Side-chain choices in a minibinder against 6-carboxy-5,6,7,8-tetrahydropterin synthase

A phenylalanine on a helix marks the site considered here on bacterial 6-carboxy-5,6,7,8-tetrahydropterin synthase. It belongs to a mostly helical surface that mixes aromatic and charged side chains and includes a short stretch of strand. The binder is an 88-residue minibinder that faces this surface with its own strands. Every structure and outcome below is computed, and nothing has been measured in an experiment.

Target sequence: MYISTKRFTGYPCTHRQWRDEGHCRFVHGYSREFSFWFKAKTLDEKGWVMDFGGFKEFKTFLDDTFDHTFLANADDPELPLFEEMHKKGIVKLRVLESVGMEGTSKFLHQKMNEYLDKKTGGRVYCFRVETRENEKNSGLYEEDKSGFSAV

Starting binder sequence: GEIEGVTMLISMMDLELQDSGDYEGVVDSEVGDLIFRVYFDEEKDKYVAELANPSDAYSVEVMDLNVWPSGDEVFANIAIVIRRFKPQ

The two are predicted to dock like this:
């Protein structure tokens, strides 16, 4: 089993935890960073798990989702207000099931594997994602797939 | 009808050129596959996406669409809102 990693940096975005009773209920922001762990049973013809220059389409997806965007929970009661702000050009709204670090990692795990299935025909699997909000804090999501498990 | 639930999805599409000259993209969603016809609107000077397989059980609103070529392929990122209606 071969393993390789890719890190994407420089994603200034805002969000709020609308259920939080503290300061996180207010809109606030970080420059987020995303790290991905890939595995494959075989290398490609160049001896790689994945050509790191082959992530252009996924980088465009990350840019559209997290670069200068406002991330709102799908169940946030203020969504109608945020949608109006988007239509008026005040925010670039992106609605997610979770806007926290751990939930973002799960979301990106799914999206990366959808991308990898199309791009590699299932040869490459992403088993871990990390979303980092600053030097001190990050959230991870791990999910192994049958036939790709490392001992 | 009354709204039962609202979902927003952000997805990547591989666009497939059709004989008509329009593109087709597919988004997997909680209500099944959503098929979008994607074409360049000359009056708006931008690409637009229209749902090709509508249903009375929900509505789909396109919030953002970004289309770009990459080699011989064409890709899109799409952000949509799905509003599911209560049964009549």
């Amino acid at each position: 089993m071969y393993i390789s990693t890719k890190r994407f940096t420089g994603y200034p975005c805002t969000h709020r935890q609308w259920r939080d009773e503290g300061h996180c209920r207010f809109v606030h922001g970080y420059s987020r960073e995303f790290s991905f762990w890939f595995k494959a049973k075989t290398l490609d013809e160049k001896g790689w798990v994945m050509d790191f220059g082959g992530f252009k389409e996924f980088k465009t997806f990350l840019d559209d989702t997290f670069d200068h965007t406002f991330l709102a929970n799908a169940d946030d009661p203020e969504l109608p207000l945020f949608e109006e702000m988007h239509k008026k050009g005040i925010v670039k709204l992106r609605v997610l099931e979770s806007v926290g670090m751990e939930g973002t990692s799960k979301f990106l795990h799914q999206k990366m594997n959808e991308y990898l299935d199309k791009k590699t025909g299932g040869r490459v699997y992403c088993f871990r994602v990390e979303t980092r909000e600053n030097e001190k804090n990050s959230g991870l999501y791990e999910e192994d797939k049958s036939g790709f498990s490392a001992v | 009808g009354e709204i039962e639930g609202v979902t927003m999805l952000i997805s990547m599409m591989d666009l497939e050129l059709q004989d008509s000259g329009d593109y087709e993209g597919v988004v997997d969603s909680e209500v099944g596959d959503l098929i979008f016809r994607v074409y360049f609107d000359e009056e708006k000077d931008k690409y637009v996406a229209e749902l090709a397989n509508p249903s009375d059980a929900y509505s789909v609103e396109v919030m953002d669409l970004n289309v770009w070529p990459s080699g011989d392929e064409v890709f899109a990122n799409i952000a949509i809102v799905i509003r599911r209606f209560k049964p009549q």

The phenylalanine is target F61. In the starting model it is met by I10 and M12 of binder strand 1 and by N77 of strand 7, while binder E61, D64 and R83 form salt bridges with target K87, R94 and E83, respectively. Each mutant is made from the best design so far, called the parent, and is compared with it. Edits always refer to binder positions.

M63E changes a methionine on strand 6 that rests against target H86. The mutant is predicted to bind worse, and the parent stays. No reliable pose emerges, so the glutamate's contacts cannot be described. One possibility is that a charged carboxylate is a poor substitute for a flexible, nonpolar chain against the histidine ring.

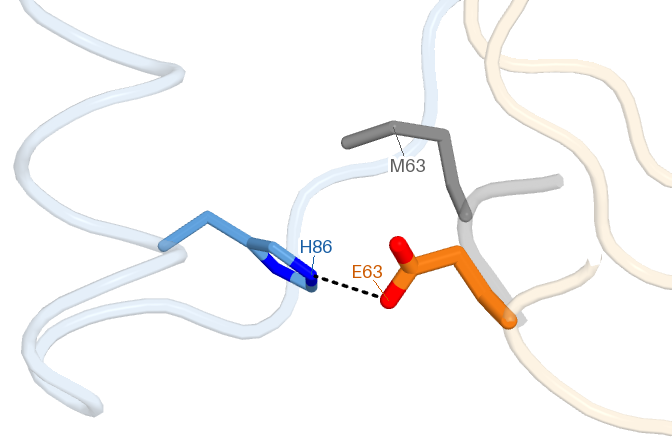
M63E beside target H86, with the old side chain in gray, the new one in orange and the target in blue. Each close-up shows one of several predicted models, with close polar atoms joined by dashes; the text goes by what most predictions agree on, which may be fewer bonds.

D14F replaces an aspartate on strand 1 that only grazes target K118. Predicted affinity is much higher, and this mutant becomes the parent. The new ring lies against target Y115 and K118, while binder M8 gains contact with target E83 and binder M12 with target K111. A lysine has a long hydrocarbon stem beneath its charge, and together with a tyrosine it probably offers a good surface for an aromatic ring.

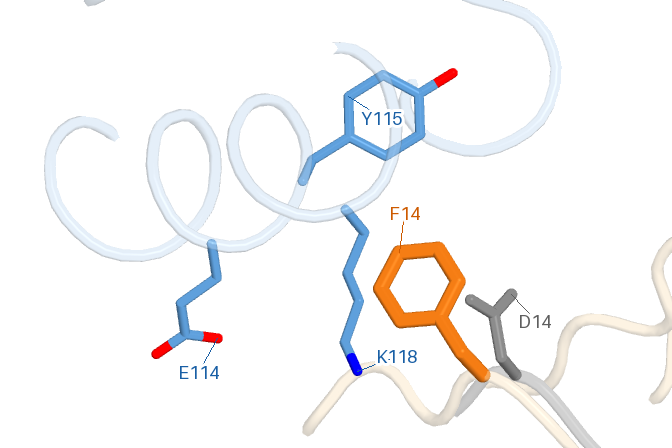
D14F with target E114, Y115 and K118.

I10V removes one carbon from a strand 1 isoleucine that touches target F61, D64, T65 and R94. It comes out behind in the prediction and is dropped. Of those partners, valine keeps only R94. Both side chains are branched and well suited to strands, so the likely problem is reach, including the lost contact with the target's F61 ring.

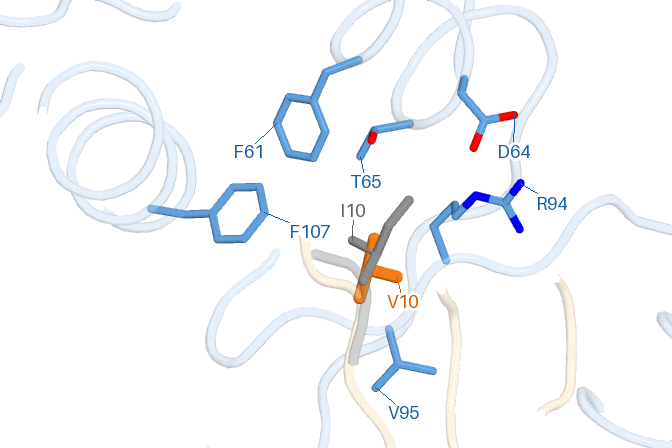
I10V among target F61, D64, T65, R94, V95 and F107.

M12F puts a ring in place of the strand 1 methionine that lies against target F58, F61, K111 and Y115. The edit is predicted to be neutral, so methionine stays. Phenylalanine keeps these partners and adds target E114, while contacts elsewhere are both gained and lost. Either large nonpolar side chain seems able to cover this aromatic patch.

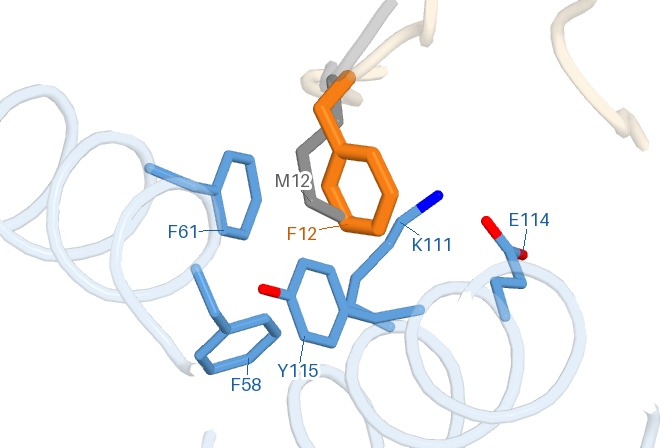
M12F with target F58, F61, K111, E114 and Y115.

M8L alters another strand 1 methionine, this one touching target E83 and V95. Predicted affinity is much lower, and the parent is kept. Leucine holds on to V95 but not E83. In addition, binder M63 leaves target H86, and binder R83 loses its salt bridge to target E83. The shorter, branched side chain may fail to span the gap, unsettling this side of the interface.

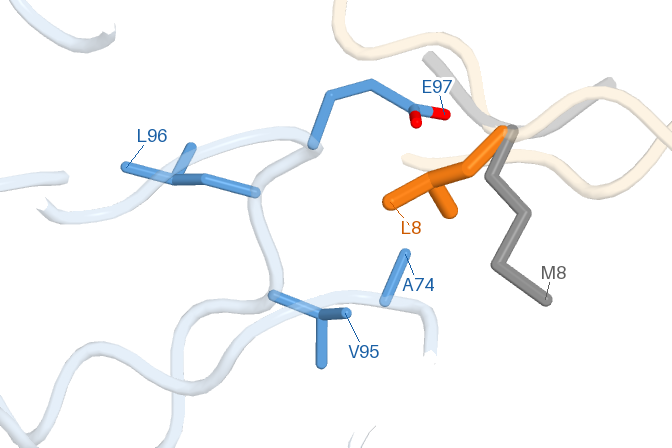
M8L, with the old binder laid onto the new pose, near target A74, V95, L96 and E97.

F14E exchanges the ring lying on target Y115 and K118 for a glutamate. This is predicted to be deleterious and is not carried forward. The glutamate finds no lasting partner, and binder M12 shifts from target F58 and K111 toward E57. A negative charge near the lysine apparently cannot stand in for the ring's packing.

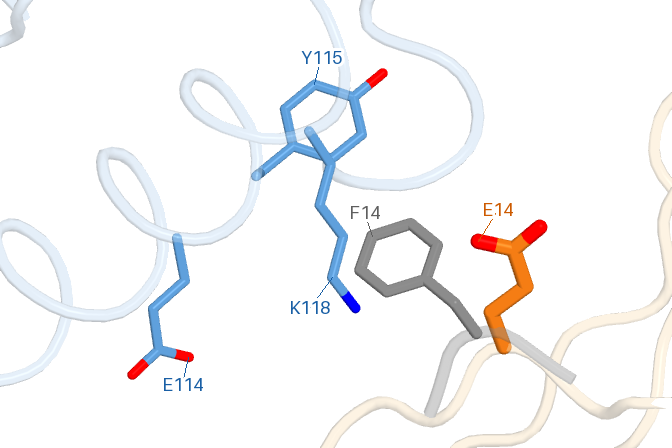
F14E near target E114, Y115 and K118.

F14L places an aliphatic side chain at the same position, where phenylalanine meets target Y115 and K118. The mutant is predicted to bind far worse, so F14 remains. The modelled complex is too uncertain for its contacts to explain why. The result suggests that nonpolar character alone is not enough here, and that the ring's size or flatness matters.

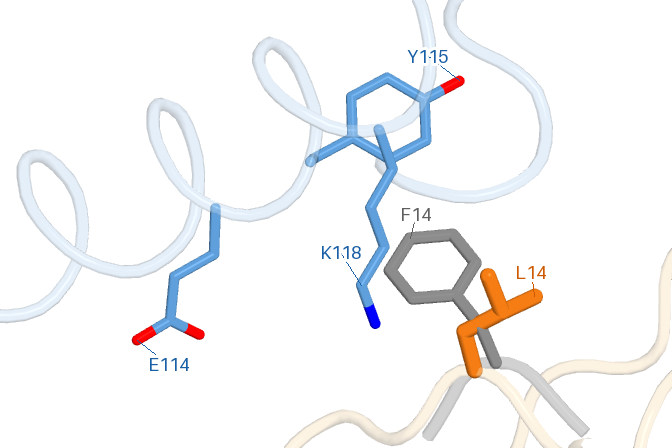
F14L with target E114, Y115 and K118.

A79Y enlarges a strand 7 alanine that makes only glancing contact with target R94. The edit is predicted to be beneficial and joins D14F in the parent. Tyrosine reaches target H86 and L93, and binder M63 picks up target K87. The larger side chain plausibly fills space that alanine leaves open between the target's helix and strand.

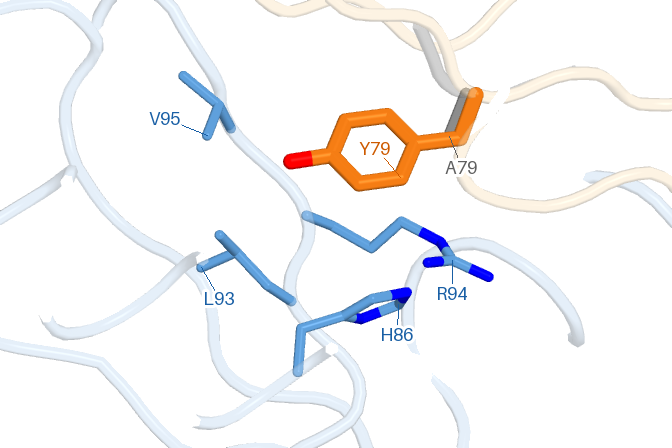
A79Y with target H86, L93, R94 and V95.

F75I changes a strand 7 phenylalanine that leans on target E57. Predicted affinity is about the same, and the parent is retained. Isoleucine also touches E57. Binder W68 gains a hydrogen bond to target D64, while binder M12 loses target K111 and Y115. These shifts may offset one another, and the ring itself seems dispensable.

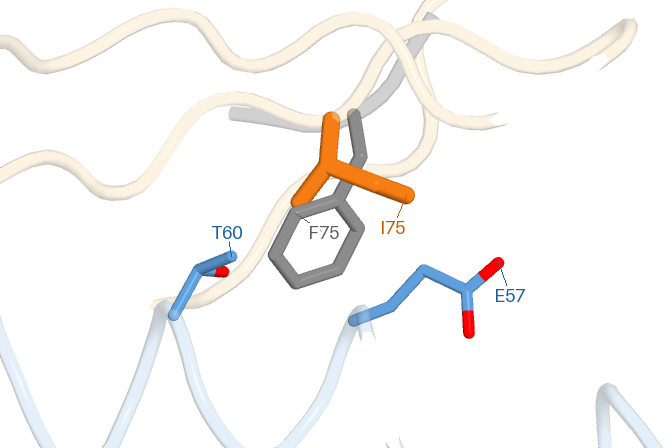
F75I beside target E57 and T60.

E61D shortens a strand 6 glutamate that forms a salt bridge with target K87 while sitting near the like charge of target E83. The mutant comes out behind in the prediction and is set aside. Aspartate makes no persistent contact, and binder M63 loses its packing on target H86. The charge is unchanged, so the likely cause is that it no longer reaches the lysine.

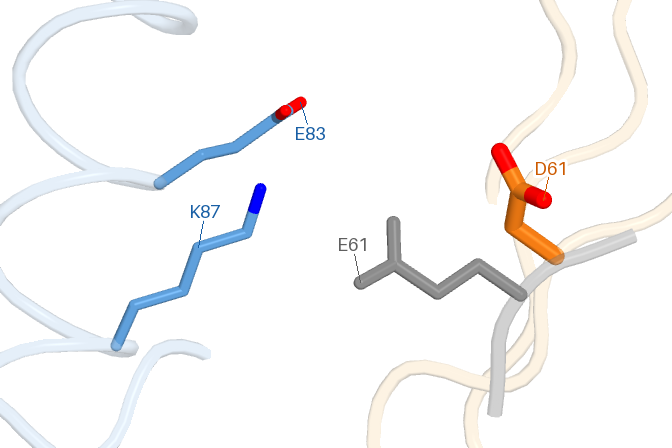
E61D with target E83 and K87.

R83K swaps one positive residue for another on strand 7, where arginine pairs with target E83 and lies near target K87. Predicted affinity falls sharply, and arginine stays. Lysine has no stable contact with the target, and the hydrogen bond from binder N77 to target T60 also disappears. Arginine is longer and its flat guanidinium group can engage both oxygens of a carboxylate, which may be what this salt bridge needs.

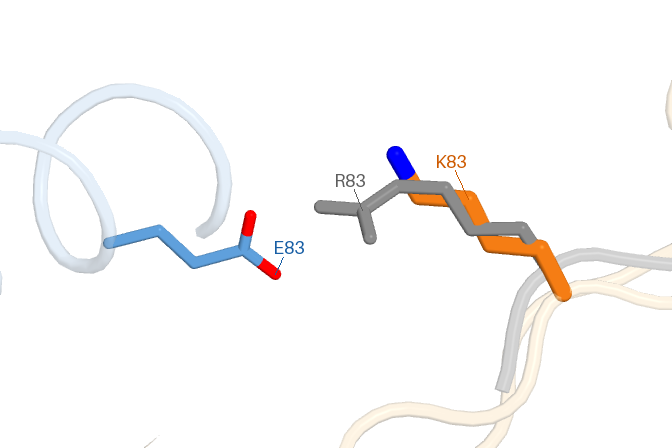
R83K beside target E83.

F14D restores the starting aspartate in place of a ring that now touches target Y115, K118 and K119. It is predicted to be strongly deleterious, and the parent keeps F14. Aspartate does form a salt bridge with K118, but neither it nor binder M12 touches target Y115. A charge pair, which has to compete with water, seems to be worth less than aromatic packing here, in line with the other variants at this position.

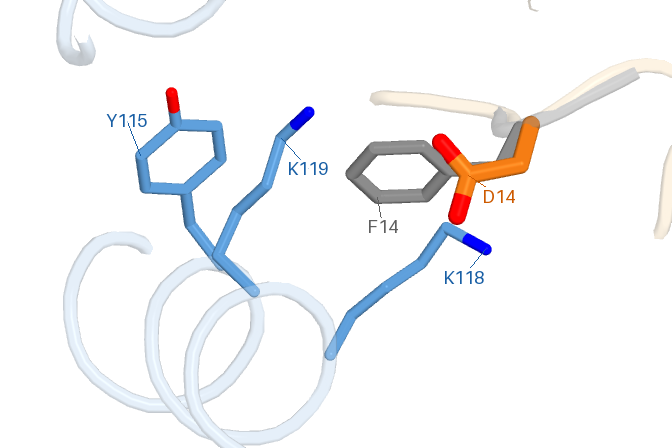
F14D with target Y115, K118 and K119.

M12Q introduces an amide of similar length where methionine contacts target F58, F61, K111 and Y115. The mutant is predicted to bind worse and is not kept. Glutamine still touches F61, but it leaves the others and forms a hydrogen bond with the backbone of target E57. Since phenylalanine is tolerated here, the likely fault is polarity against a largely aromatic patch.

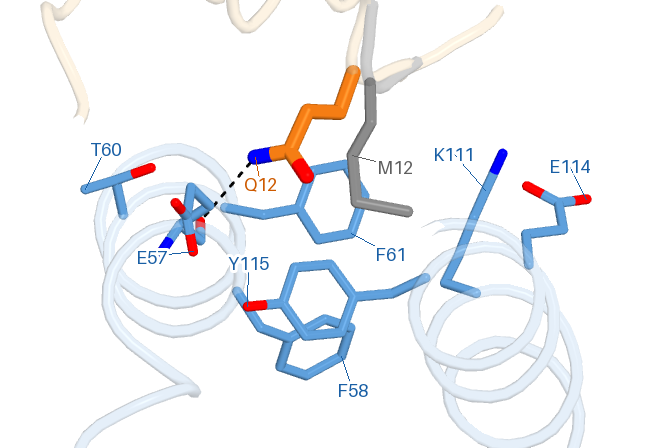
M12Q among target E57, F58, F61, K111 and Y115.

M8Y revisits the strand 1 methionine that, in the current parent, touches target L79, E83 and V95. It comes out far ahead in the prediction, and the parent now carries M8Y+D14F+A79Y. Tyrosine keeps those partners and adds a hydrogen bond to E83. Binder I10 also moves, leaving target D64, T65 and R94 for F107 and a backbone hydrogen bond with K111. A long, rigid side chain with a polar tip probably serves both the nonpolar residues and the glutamate in a way leucine cannot, although the wider rearrangement may contribute.

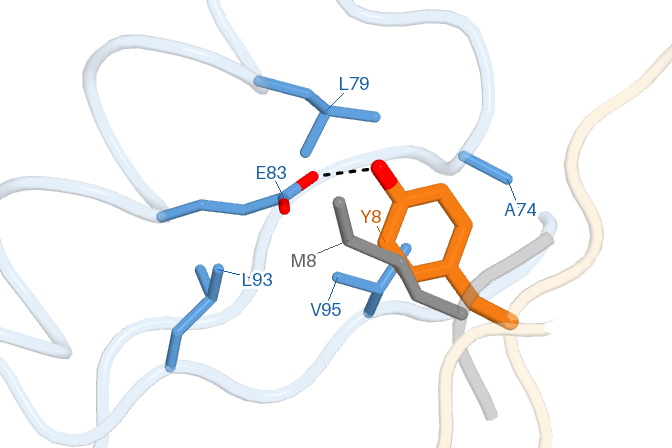
M8Y with target A74, L79, E83, L93 and V95.

S70D replaces a strand 6 serine that touches target E57 and hydrogen bonds to it. Predicted binding is essentially unchanged, so serine stays. Aspartate makes no consistent contact with the target. The serine's hydrogen bond apparently contributes little, perhaps because water can take its place.

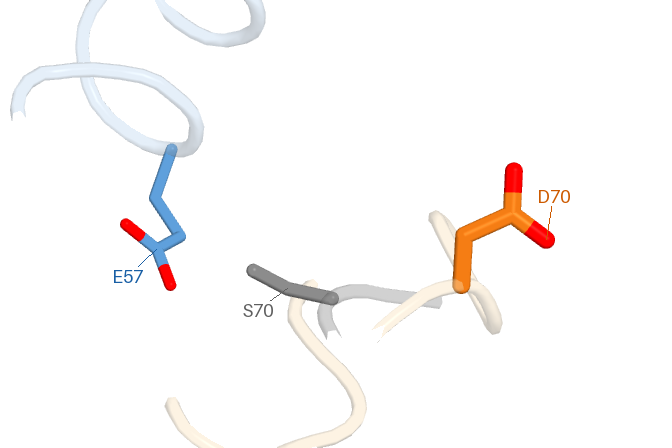
S70D beside target E57.

Y8R puts a positive charge where tyrosine contacts target L79 and V95 and hydrogen bonds to target E83. Predicted affinity is lower, and tyrosine is retained. Arginine touches the same residues and makes a salt bridge with E83, but binder I10 loses target F107 and binder M63 loses target L93. Reaching the glutamate seems to be only part of the job, and a rigid ring may fit the nonpolar neighbors better than a flexible, charged chain.

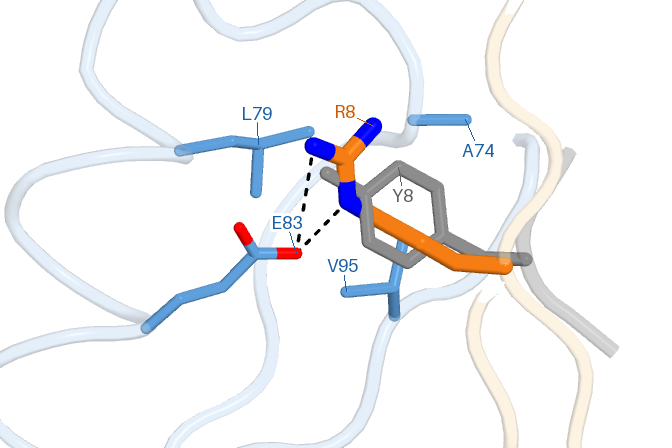
Y8R with target A74, L79, E83 and V95.

F75N trades the strand 7 ring resting on target E57 for a small amide. The edit is predicted to be neutral, and the parent stands. Asparagine only brushes E57, and target D64 gains a hydrogen bond from binder N66 while losing the one from binder W68. Taken with the isoleucine result, this suggests that little depends on position 75.

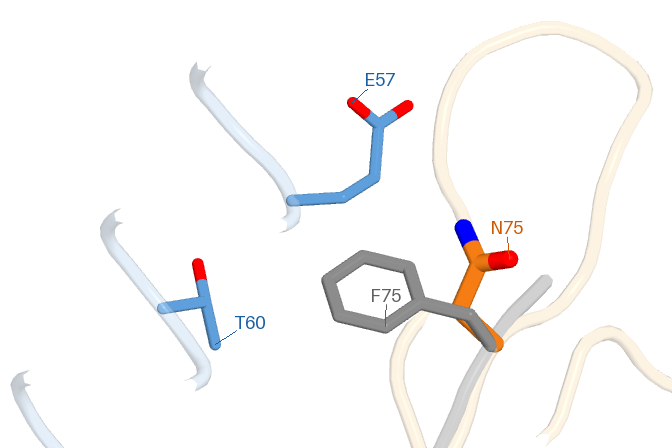
F75N near target E57 and T60.

The best design of the series is M8Y+D14F+A79Y. It is predicted to bind far better than the starting design, and its interface is modelled with confidence.

Final binder sequence: GEIEGVTYLISMMFLELQDSGDYEGVVDSEVGDLIFRVYFDEEKDKYVAELANPSDAYSVEVMDLNVWPSGDEVFANIYIVIRRFKPQ

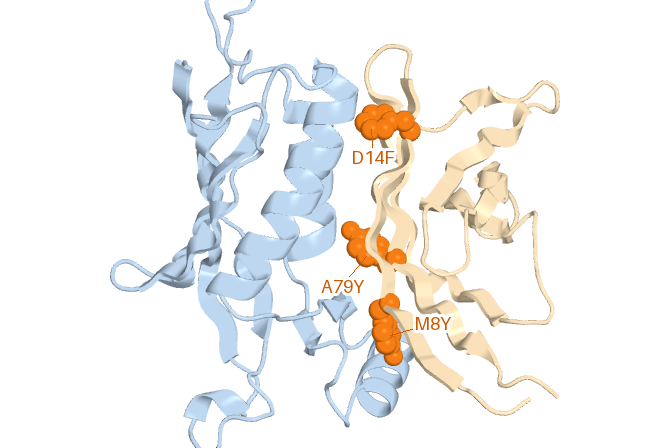
The whole final complex, with the target in pale blue, the binder in pale orange and the side chains of M8Y+D14F+A79Y as orange spheres.

Against this target, the predictions favor a row of large, mostly nonpolar side chains along binder strand 1. Position 8 does best with tyrosine, which covers target L79 and V95 and hydrogen bonds to E83. Position 10 prefers isoleucine, long enough to reach target F61. Position 12 accepts methionine or phenylalanine against target F58 and F61, and position 14 favors phenylalanine against target Y115 and K118. On strand 7, tyrosine is preferred to alanine at position 79, though its partners vary between models: in the final one it rests on target R94 and hydrogen bonds to T65.

Around these residues, the predictions favor keeping binder M63 against target H86, and keeping the long charged side chains that pair binder E61 with target K87 and binder R83 with target E83. Binder positions 70 and 75 tolerate the substitutions tried. The edits predicted to weaken binding, and so best avoided, are leucine or arginine at 8, glutamine at 12, an acid or leucine at 14, glutamate at 63, and the conservative-looking I10V, E61D and R83K, which keep the chemical class but give up reach.